Engineer: The target is a phasin domain-containing protein from Roseateles: MPQGRGGTLMSRRQQSASPAASAPPDAGITLMTATVLPIWTRQLRAIQDTVQGGAVDLLSCFAGIMGLQDLLDSEIKAMPADAAHTLALQQLSQELALQCERALVGLQFGDRATQMLDILHDDTQRFSQELPNMAHADAAEAQAWLDALEARYTTDEQRDSHHGESTGPPHNNVEFF

The starting design is a 64-residue minibinder: SEKLLRKYREFKAATKEVMKALMEIIKDPGSEELNDKLAEAVKVFMEKQKEFEEEFKKVMKALQ

Predicted starting complex, target first:
């Protein structure tokens, strides 16, 4: 009986302990979680850094706008004046309008953050859906998961963070304004 | 002109409100409420910028 592999005894015990639903946590699920969660944590940090960096850059731009407004305030209070004063008014107003336009373009950091959030959200949903299929996952499957995630990235911030690089803005933030 | 100065003061006030909203976001970058406040502040800023520029153009044309 010890070598009886066709035993109905095994079938009865196996039915009461469903391997997918009632089995102890296995190495496959643990390996996938331990491999993927650190990447998601880095992506969340990259999103926070993108928002904070974008806000800091915009604040600097709006401080410049306030500086131009202060100069223009002096000229407006002195109106009407001579031709040199009128030229200064026109030049300051034009520069102010240009800096306002640049500042409004700088709000695009929000679109980048939304794209990064959408991709991370979708990957957490995909992970939840695939959990029942991870019982026997190995290192190759964990790497394949990360490669598939990386292929969906739309920003340099995501790619840099995925590989453990700088969490700061990936572009030159001064030139963005 | 009184109207120009009033539009200009409103534009400056709107600029300060955007800066306040940005400073709050820097301290709490994950807050949806703060992002909504920034979006509203920017909307007002754009409106006041447009109003100021329209009045400024009228005044400058009258000076020529």
């Amino acid at each position: 009986m010890p070598q009886g592999r066709g035993g109905t005894l095994m079938s009865r015990r196996q039915q009461s302990a469903s391997p997918a639903a009632s089995a102890p946590p296995d190495a496959g699920i643990t390996l996938m979680t331990a491999t993927v969660l650190p990447i998601w944590t880095r992506q969340l940090r990259a999103i926070q850094d993108t928002v904070q960096g974008g806000a800091v850059d915009l604040l600097s731009c709006f401080a410049g706008i306030m500086g131009l407004q202060d100069l223009l305030d002096s000229e407006i209070k002195a109106m009407p004046a001579d031709a040199a004063h009128t030229l200064a008014l026109q030049q300051l107003s034009q520069e102010l309008a240009l800096q306002c336009e640049r500042a409004l373009v700088g709000l695009q950091f929000g679109d980048r953050a939304t794209q990064m959030l959408d991709i991370l959200h979708d990957d957490t949903q995909r992970f939840s859906q695939e959990l029942p299929n991870m019982a026997h996952a190995d290192a190759a499957e964990a790497q394949a998961w990360l490669d598939a995630l990386e292929a969906r990235y739309t920003t340099d911030e995501q790619r840099d963070s995925h590989h453990g690089e700088s969490t700061g803005p990936p572009h030159n933030n001064v030139e963005f304004f | 002109s009184e109207k120009l100065l009033r539009k200009y003061r409103e534009f400056k006030a709107a600029t300060k409100e955007v800066m306040k909203a940005l400073m709050e976001i820097i301290k709490d970058p994950g807050s949806e409420e703060l992002n909504d406040k920034l979006a509203e502040a920017v909307k007002v800023f754009m409106e006041k910028q447009k109003e100021f520029e329209e009045e400024f153009k009228k005044v400058m044309k009258a000076l020529q």

How does it sit?

Analyst: Its two helices lie along a largely hydrophobic, helical surface. The first runs from the target's I76 past Q69 and F62 to A55, and the second covers target residues from T86 to L107. Structures and changes in binding alike come from computation, with nothing measured in a lab.

Engineer: Taking this design as the reference, could M60→I give it a tighter hold?

Analyst: No, the predicted hold stays similar. On the second helix, either side chain rests against the target's T86, L89 and Q90, so a branched hydrophobe seems to serve as well as a flexible one.

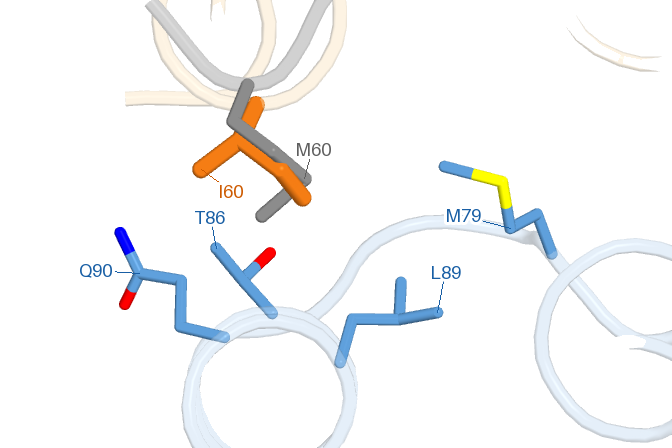
M60→I beside target M79, T86, L89 and Q90, with the old side chain gray, the new one orange and target residues blue. Dashes in these pictures mark polar contacts in a single prediction; the text follows the consensus of the predictions, so the two can differ.

Engineer: Should T15→S/I26→M count as a downgrade?

Analyst: Yes, a predicted downgrade. In the first helix, serine keeps the hydrogen bond to target Q69 but loses threonine's packing against it and M66. Methionine reaches target L59, but the backbone hydrogen bond to Q52 disappears. Either swap could be responsible.

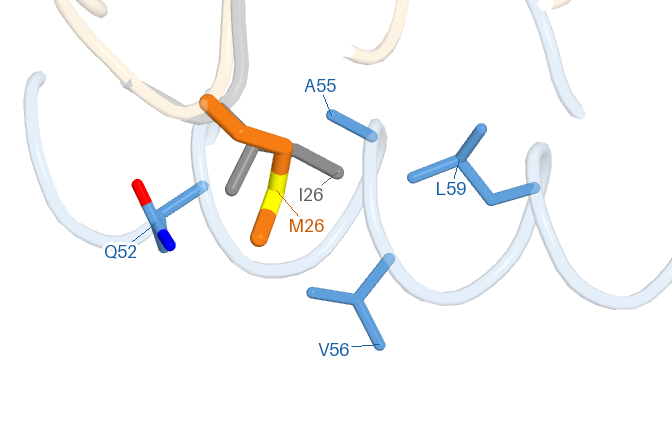
I26→M with target Q52, A55, V56 and L59.

Engineer: Is the binder worse after L38→W?

Analyst: Yes, it is predicted to bind worse. This second-helix leucine only grazes target L107, and the mutant has no reliable placement. The large ring may not fit, but there are no contacts to confirm that.

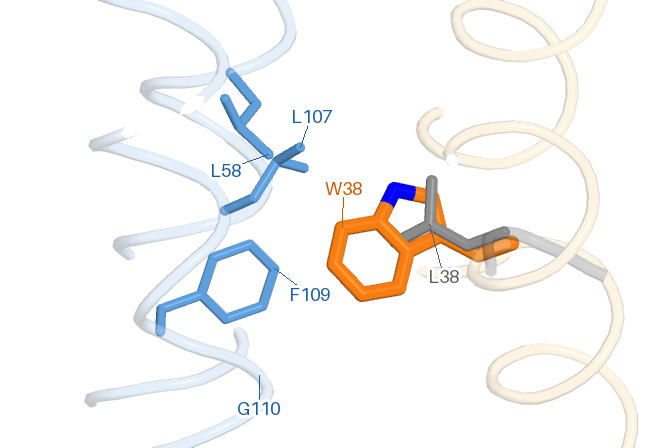
L38→W near target L58, L107, F109 and G110.

Engineer: How would K16→L change engagement?

Analyst: Computed engagement is essentially unchanged. Both residues lean on target M66 from the first helix, suggesting that lysine's carbon chain already does the job. Nearby, binder K12 switches its salt bridge from D73 to D70.

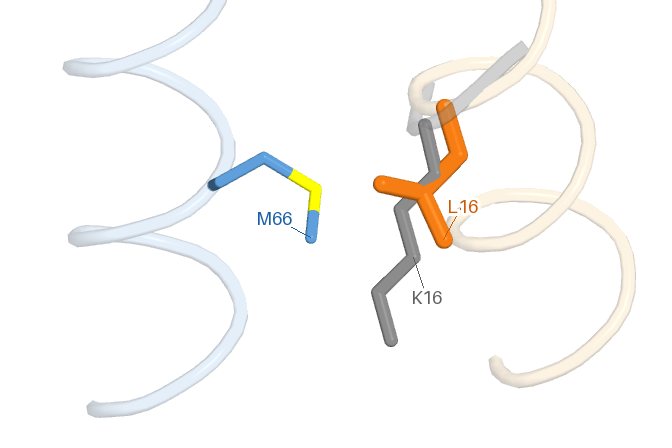
K16→L beside target M66.

Engineer: Is binding better after P29→S/F45→V, or not?

Analyst: It is predicted to be worse, and the pose becomes uncertain. The loop proline meets target V51, while F45 on the second helix contacts F62, C100 and L104. Both swaps remove hydrophobic surface, and their effects can't be separated.

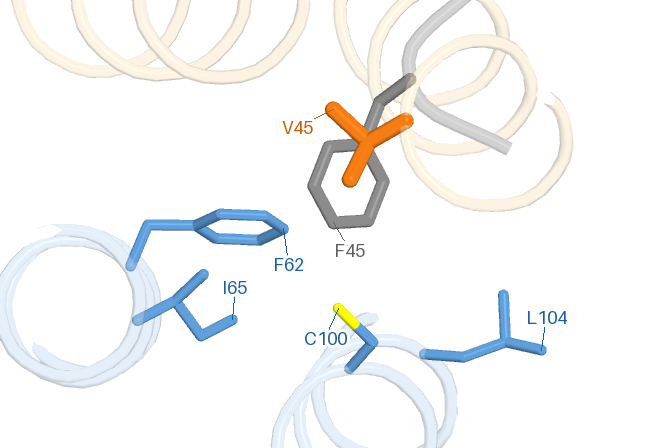
F45→V among target F62, I65, C100 and L104.

Engineer: Could V42→Y/M46→L tighten the hold?

Analyst: No, the modelled hold is similar. Valine touches target L107, and tyrosine adds F62 and L104, with a hydrogen bond to the L104 backbone. A helical turn away, leucine gives up methionine's contact with L104. Gain and loss may cancel.

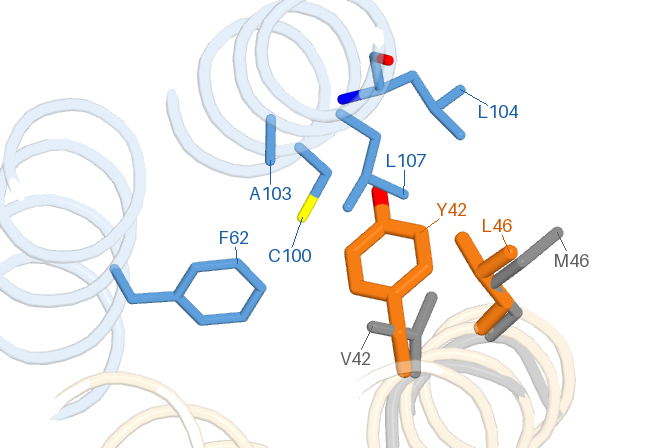
V42→Y/M46→L with target F62, C100, A103, L104 and L107.

Engineer: Is I25→V a step down?

Analyst: No, a predicted step up, and it becomes the reference. Near the end of the first helix, valine still meets target A55, while binder I26 gains L59 and P29 gains Q52. Trimming a carbon may let this end settle closer.

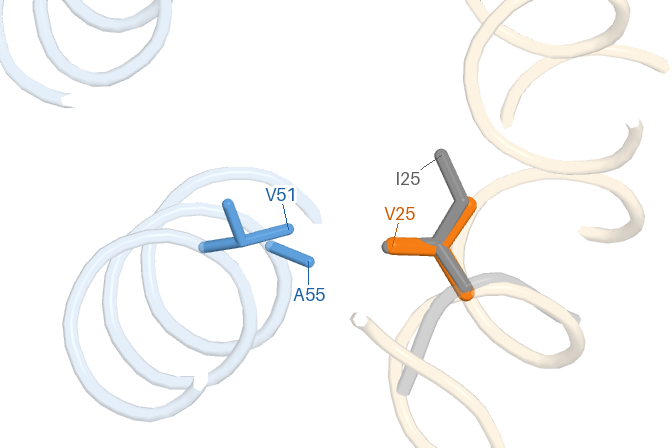
I25→V beside target V51 and A55.

Engineer: Does F11→W/E53→I make a worse binder?

Analyst: Yes, far worse in the prediction. Phenylalanine sits against target L96 and C100. Tryptophan keeps L96 but trades C100 for Q69 and L72, and binder Y8 loses L72 and its hydrogen bond to the D73 backbone. E53 merely brushes target A97, and isoleucine finds no lasting partner. Crowding at 11 is plausible, though this mutant doesn't isolate it.

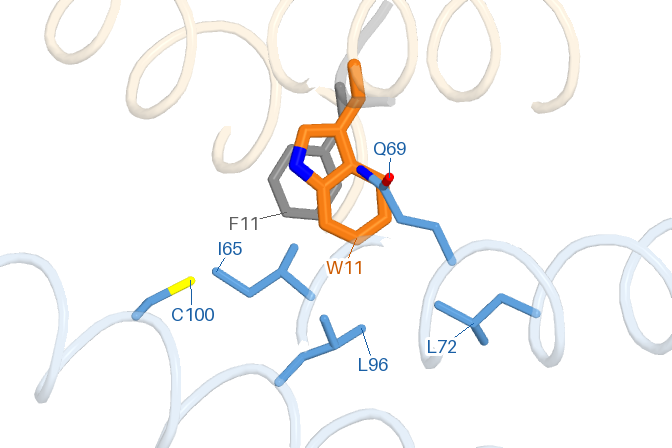
F11→W among target I65, Q69, L72, L96 and C100.

Engineer: What would F45→P/L63→M do to engagement?

Analyst: It greatly weakens predicted engagement, leaving no dependable pose. F45 contacts target F62 and C100, whereas L63, at the binder's tail, only skims M79 and T86. Proline removes the ring and can disrupt a helix, making it the likelier, though unproven, cause.

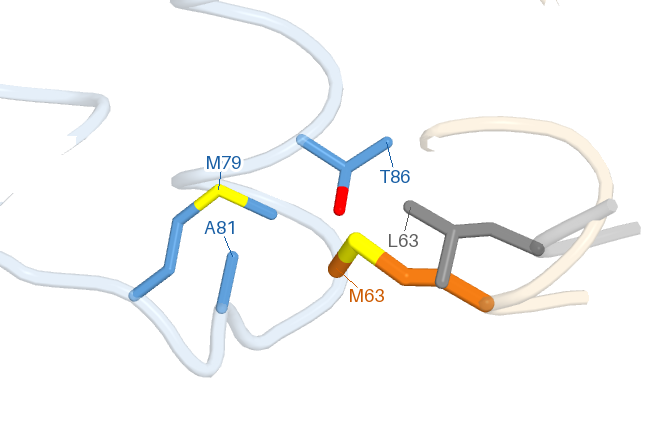
L63→M near target M79, A81 and T86.

Engineer: Is binding better with L22→F?

Analyst: No, it is expected to be far worse, with no trustworthy pose. From the first helix, leucine presses against target A55, L58 and L59. A rigid aromatic ring probably needs more room than that site offers.

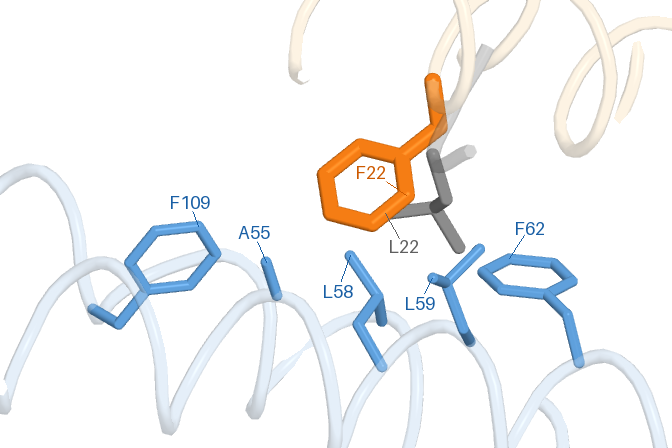
L22→F facing target A55, L58, L59, F62 and F109.

Engineer: Could L22→A give a tighter hold?

Analyst: Yes, a tighter predicted hold, so this is the new reference. Alanine makes only light contact with target A55 and L59, but binder V18 and L38 now reach L58. Removing bulk seems to let the neighbors close in.

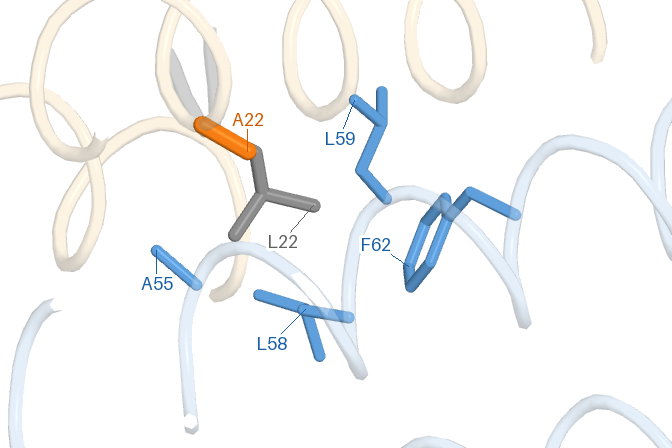
L22→A facing target A55, L58, L59 and F62.

Engineer: Would A39→F be a downgrade?

Analyst: No, a lateral move in the prediction. Alanine on the second helix has no regular partner, while phenylalanine reaches target L107 and F109. Binder V18 loses L58, however, which may offset the added contact.

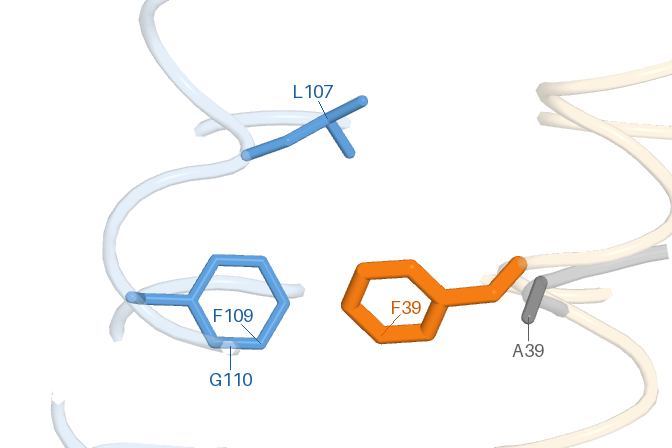
A39→F near target L107, F109 and G110.

Engineer: Is the binder worse with E53→K?

Analyst: No, it is predicted to bind about the same. Lysine lies against target A97, which glutamate hardly reaches. Neither forms a salt bridge with the target, so the sign of the charge probably matters little.

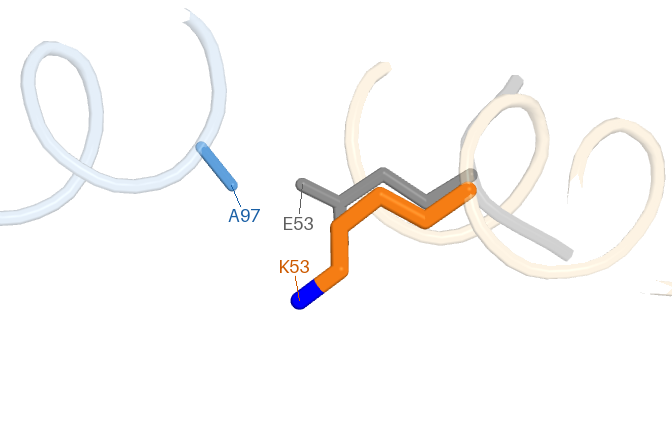
E53→K beside target A97.

Engineer: How would Y8→N/F11→S affect engagement?

Analyst: It greatly strengthens predicted engagement, and the mutant becomes the reference. Asparagine keeps tyrosine's hydrogen bond to the target's Q69 backbone but sheds its packing with Q69, L72, D73 and I76. Serine leaves L96 and C100 and hydrogen-bonds to Q69. Binder L5 gains D73 and K77, and R9 replaces K12 as D73's salt-bridge partner. Smaller polar residues may seat the start of the helix better, but the credit belongs to the pair.

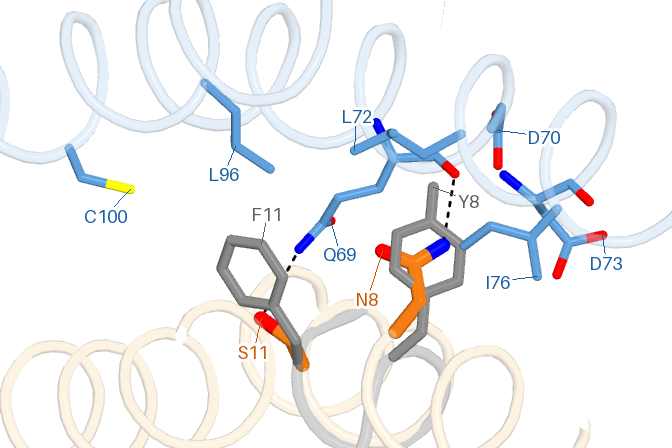
Y8→N/F11→S with target Q69, D70, L72, D73, I76, L96 and C100.

Engineer: Is binding better after A22→M/F56→H, or not?

Analyst: It is computed to be far worse. Alanine now rests on target L59, and methionine extends to L58 and F62, while binder V25, P29 and L38 lose contacts, as though pushed away. On the second helix, phenylalanine covers target L89 and S93. Histidine hydrogen-bonds to S93 and the L89 backbone but loses the hydrophobic contact with L89. Both swaps may contribute.

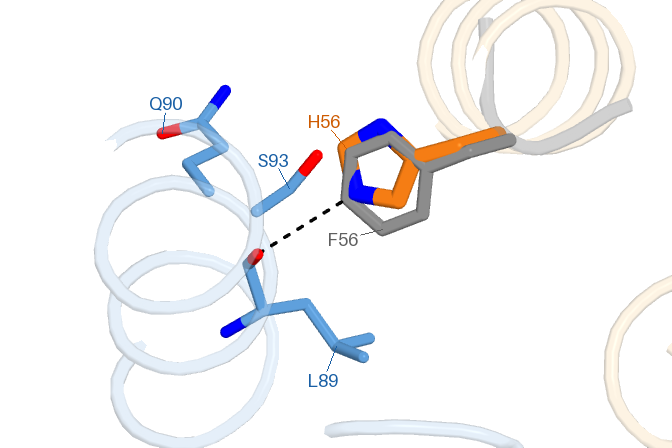
F56→H beside target L89, Q90 and S93.

Engineer: Could A22→M/I26→M tighten the hold?

Analyst: No, the predicted hold is looser. M22 adds target A55 and L58, yet binder V25, P29 and L38 again lose contacts. M26 trades V56 for L59 and drops the backbone hydrogen bond to Q52. The repeated losses are consistent with crowding at 22, though neither swap is isolated.

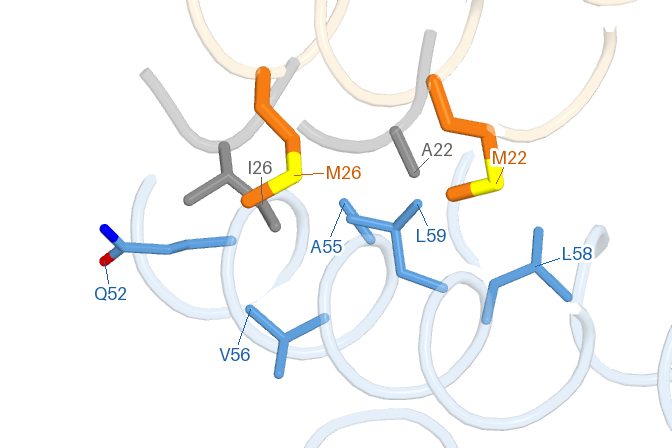
A22→M/I26→M with target Q52, A55, V56, L58 and L59.

Engineer: Should I26→V be considered a downgrade?

Analyst: No, it is modelled as a sideways move. Valine preserves both the backbone hydrogen bond to target Q52 and the contacts with A55 and V56, so isoleucine's extra carbon appears dispensable.

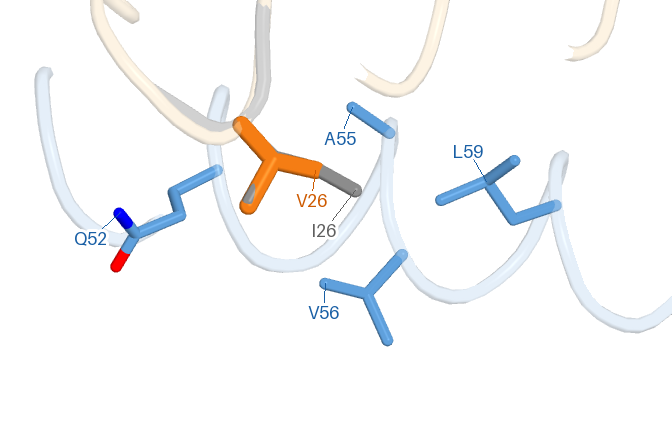
I26→V with target Q52, A55, V56 and L59.

Engineer: Is the binder worse after T15→A/I26→E?

Analyst: No, predicted binding is about the same. Alanine retains target F62 and M66 without threonine's hydrogen bond to Q69. Glutamate loses A55 and V56 but keeps the backbone bond to Q52. The contacts don't explain why these losses cost so little.

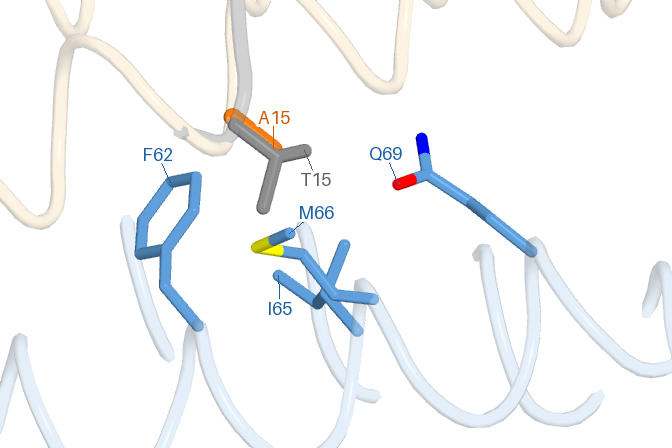
T15→A beside target F62, I65, M66 and Q69.

Engineer: Which design comes out best overall?

Analyst: The one carrying Y8→N/F11→S/L22→A/I25→V, which has a confidently modelled interface and is predicted to bind far better than the start: SEKLLRKNRESKAATKEVMKAAMEVIKDPGSEELNDKLAEAVKVFMEKQKEFEEEFKKVMKALQ

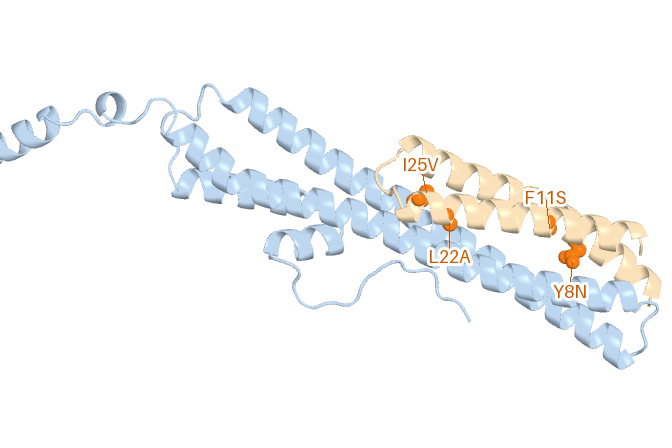
The final complex, with the target pale blue, the binder pale orange and side chains that differ from the start as orange spheres.

Engineer: What does this target want from a binder?

Analyst: The predictions favor a hydrophobic face with small side chains at key points. Binder 22 does best as alanine and 25 as valine, opposite target L59 and A55. Positions 8 and 11 favor a small polar pair that hydrogen-bonds to Q69, with R9 and K12 nearby pairing with D73 and D70.

Binder V18 and M19 cover the target's patch around F62, while F45, F52, F56 and M60 supply larger hydrophobes along the second helix. Mutants replacing F45 or F56 fare worse, though always alongside another swap. Positions 16, 39, 53 and 60 tolerate the alternatives tried, and 26 accepts valine. Its backbone bond to Q52 seems worth keeping, since both methionine mutants lose it and fall behind.

The predictions argue against bulk at 22 and tryptophan at 38, and less directly against tryptophan at 11 and proline at 45. Here they tend to reward side chains that let their neighbors fit, even at the cost of their own contacts.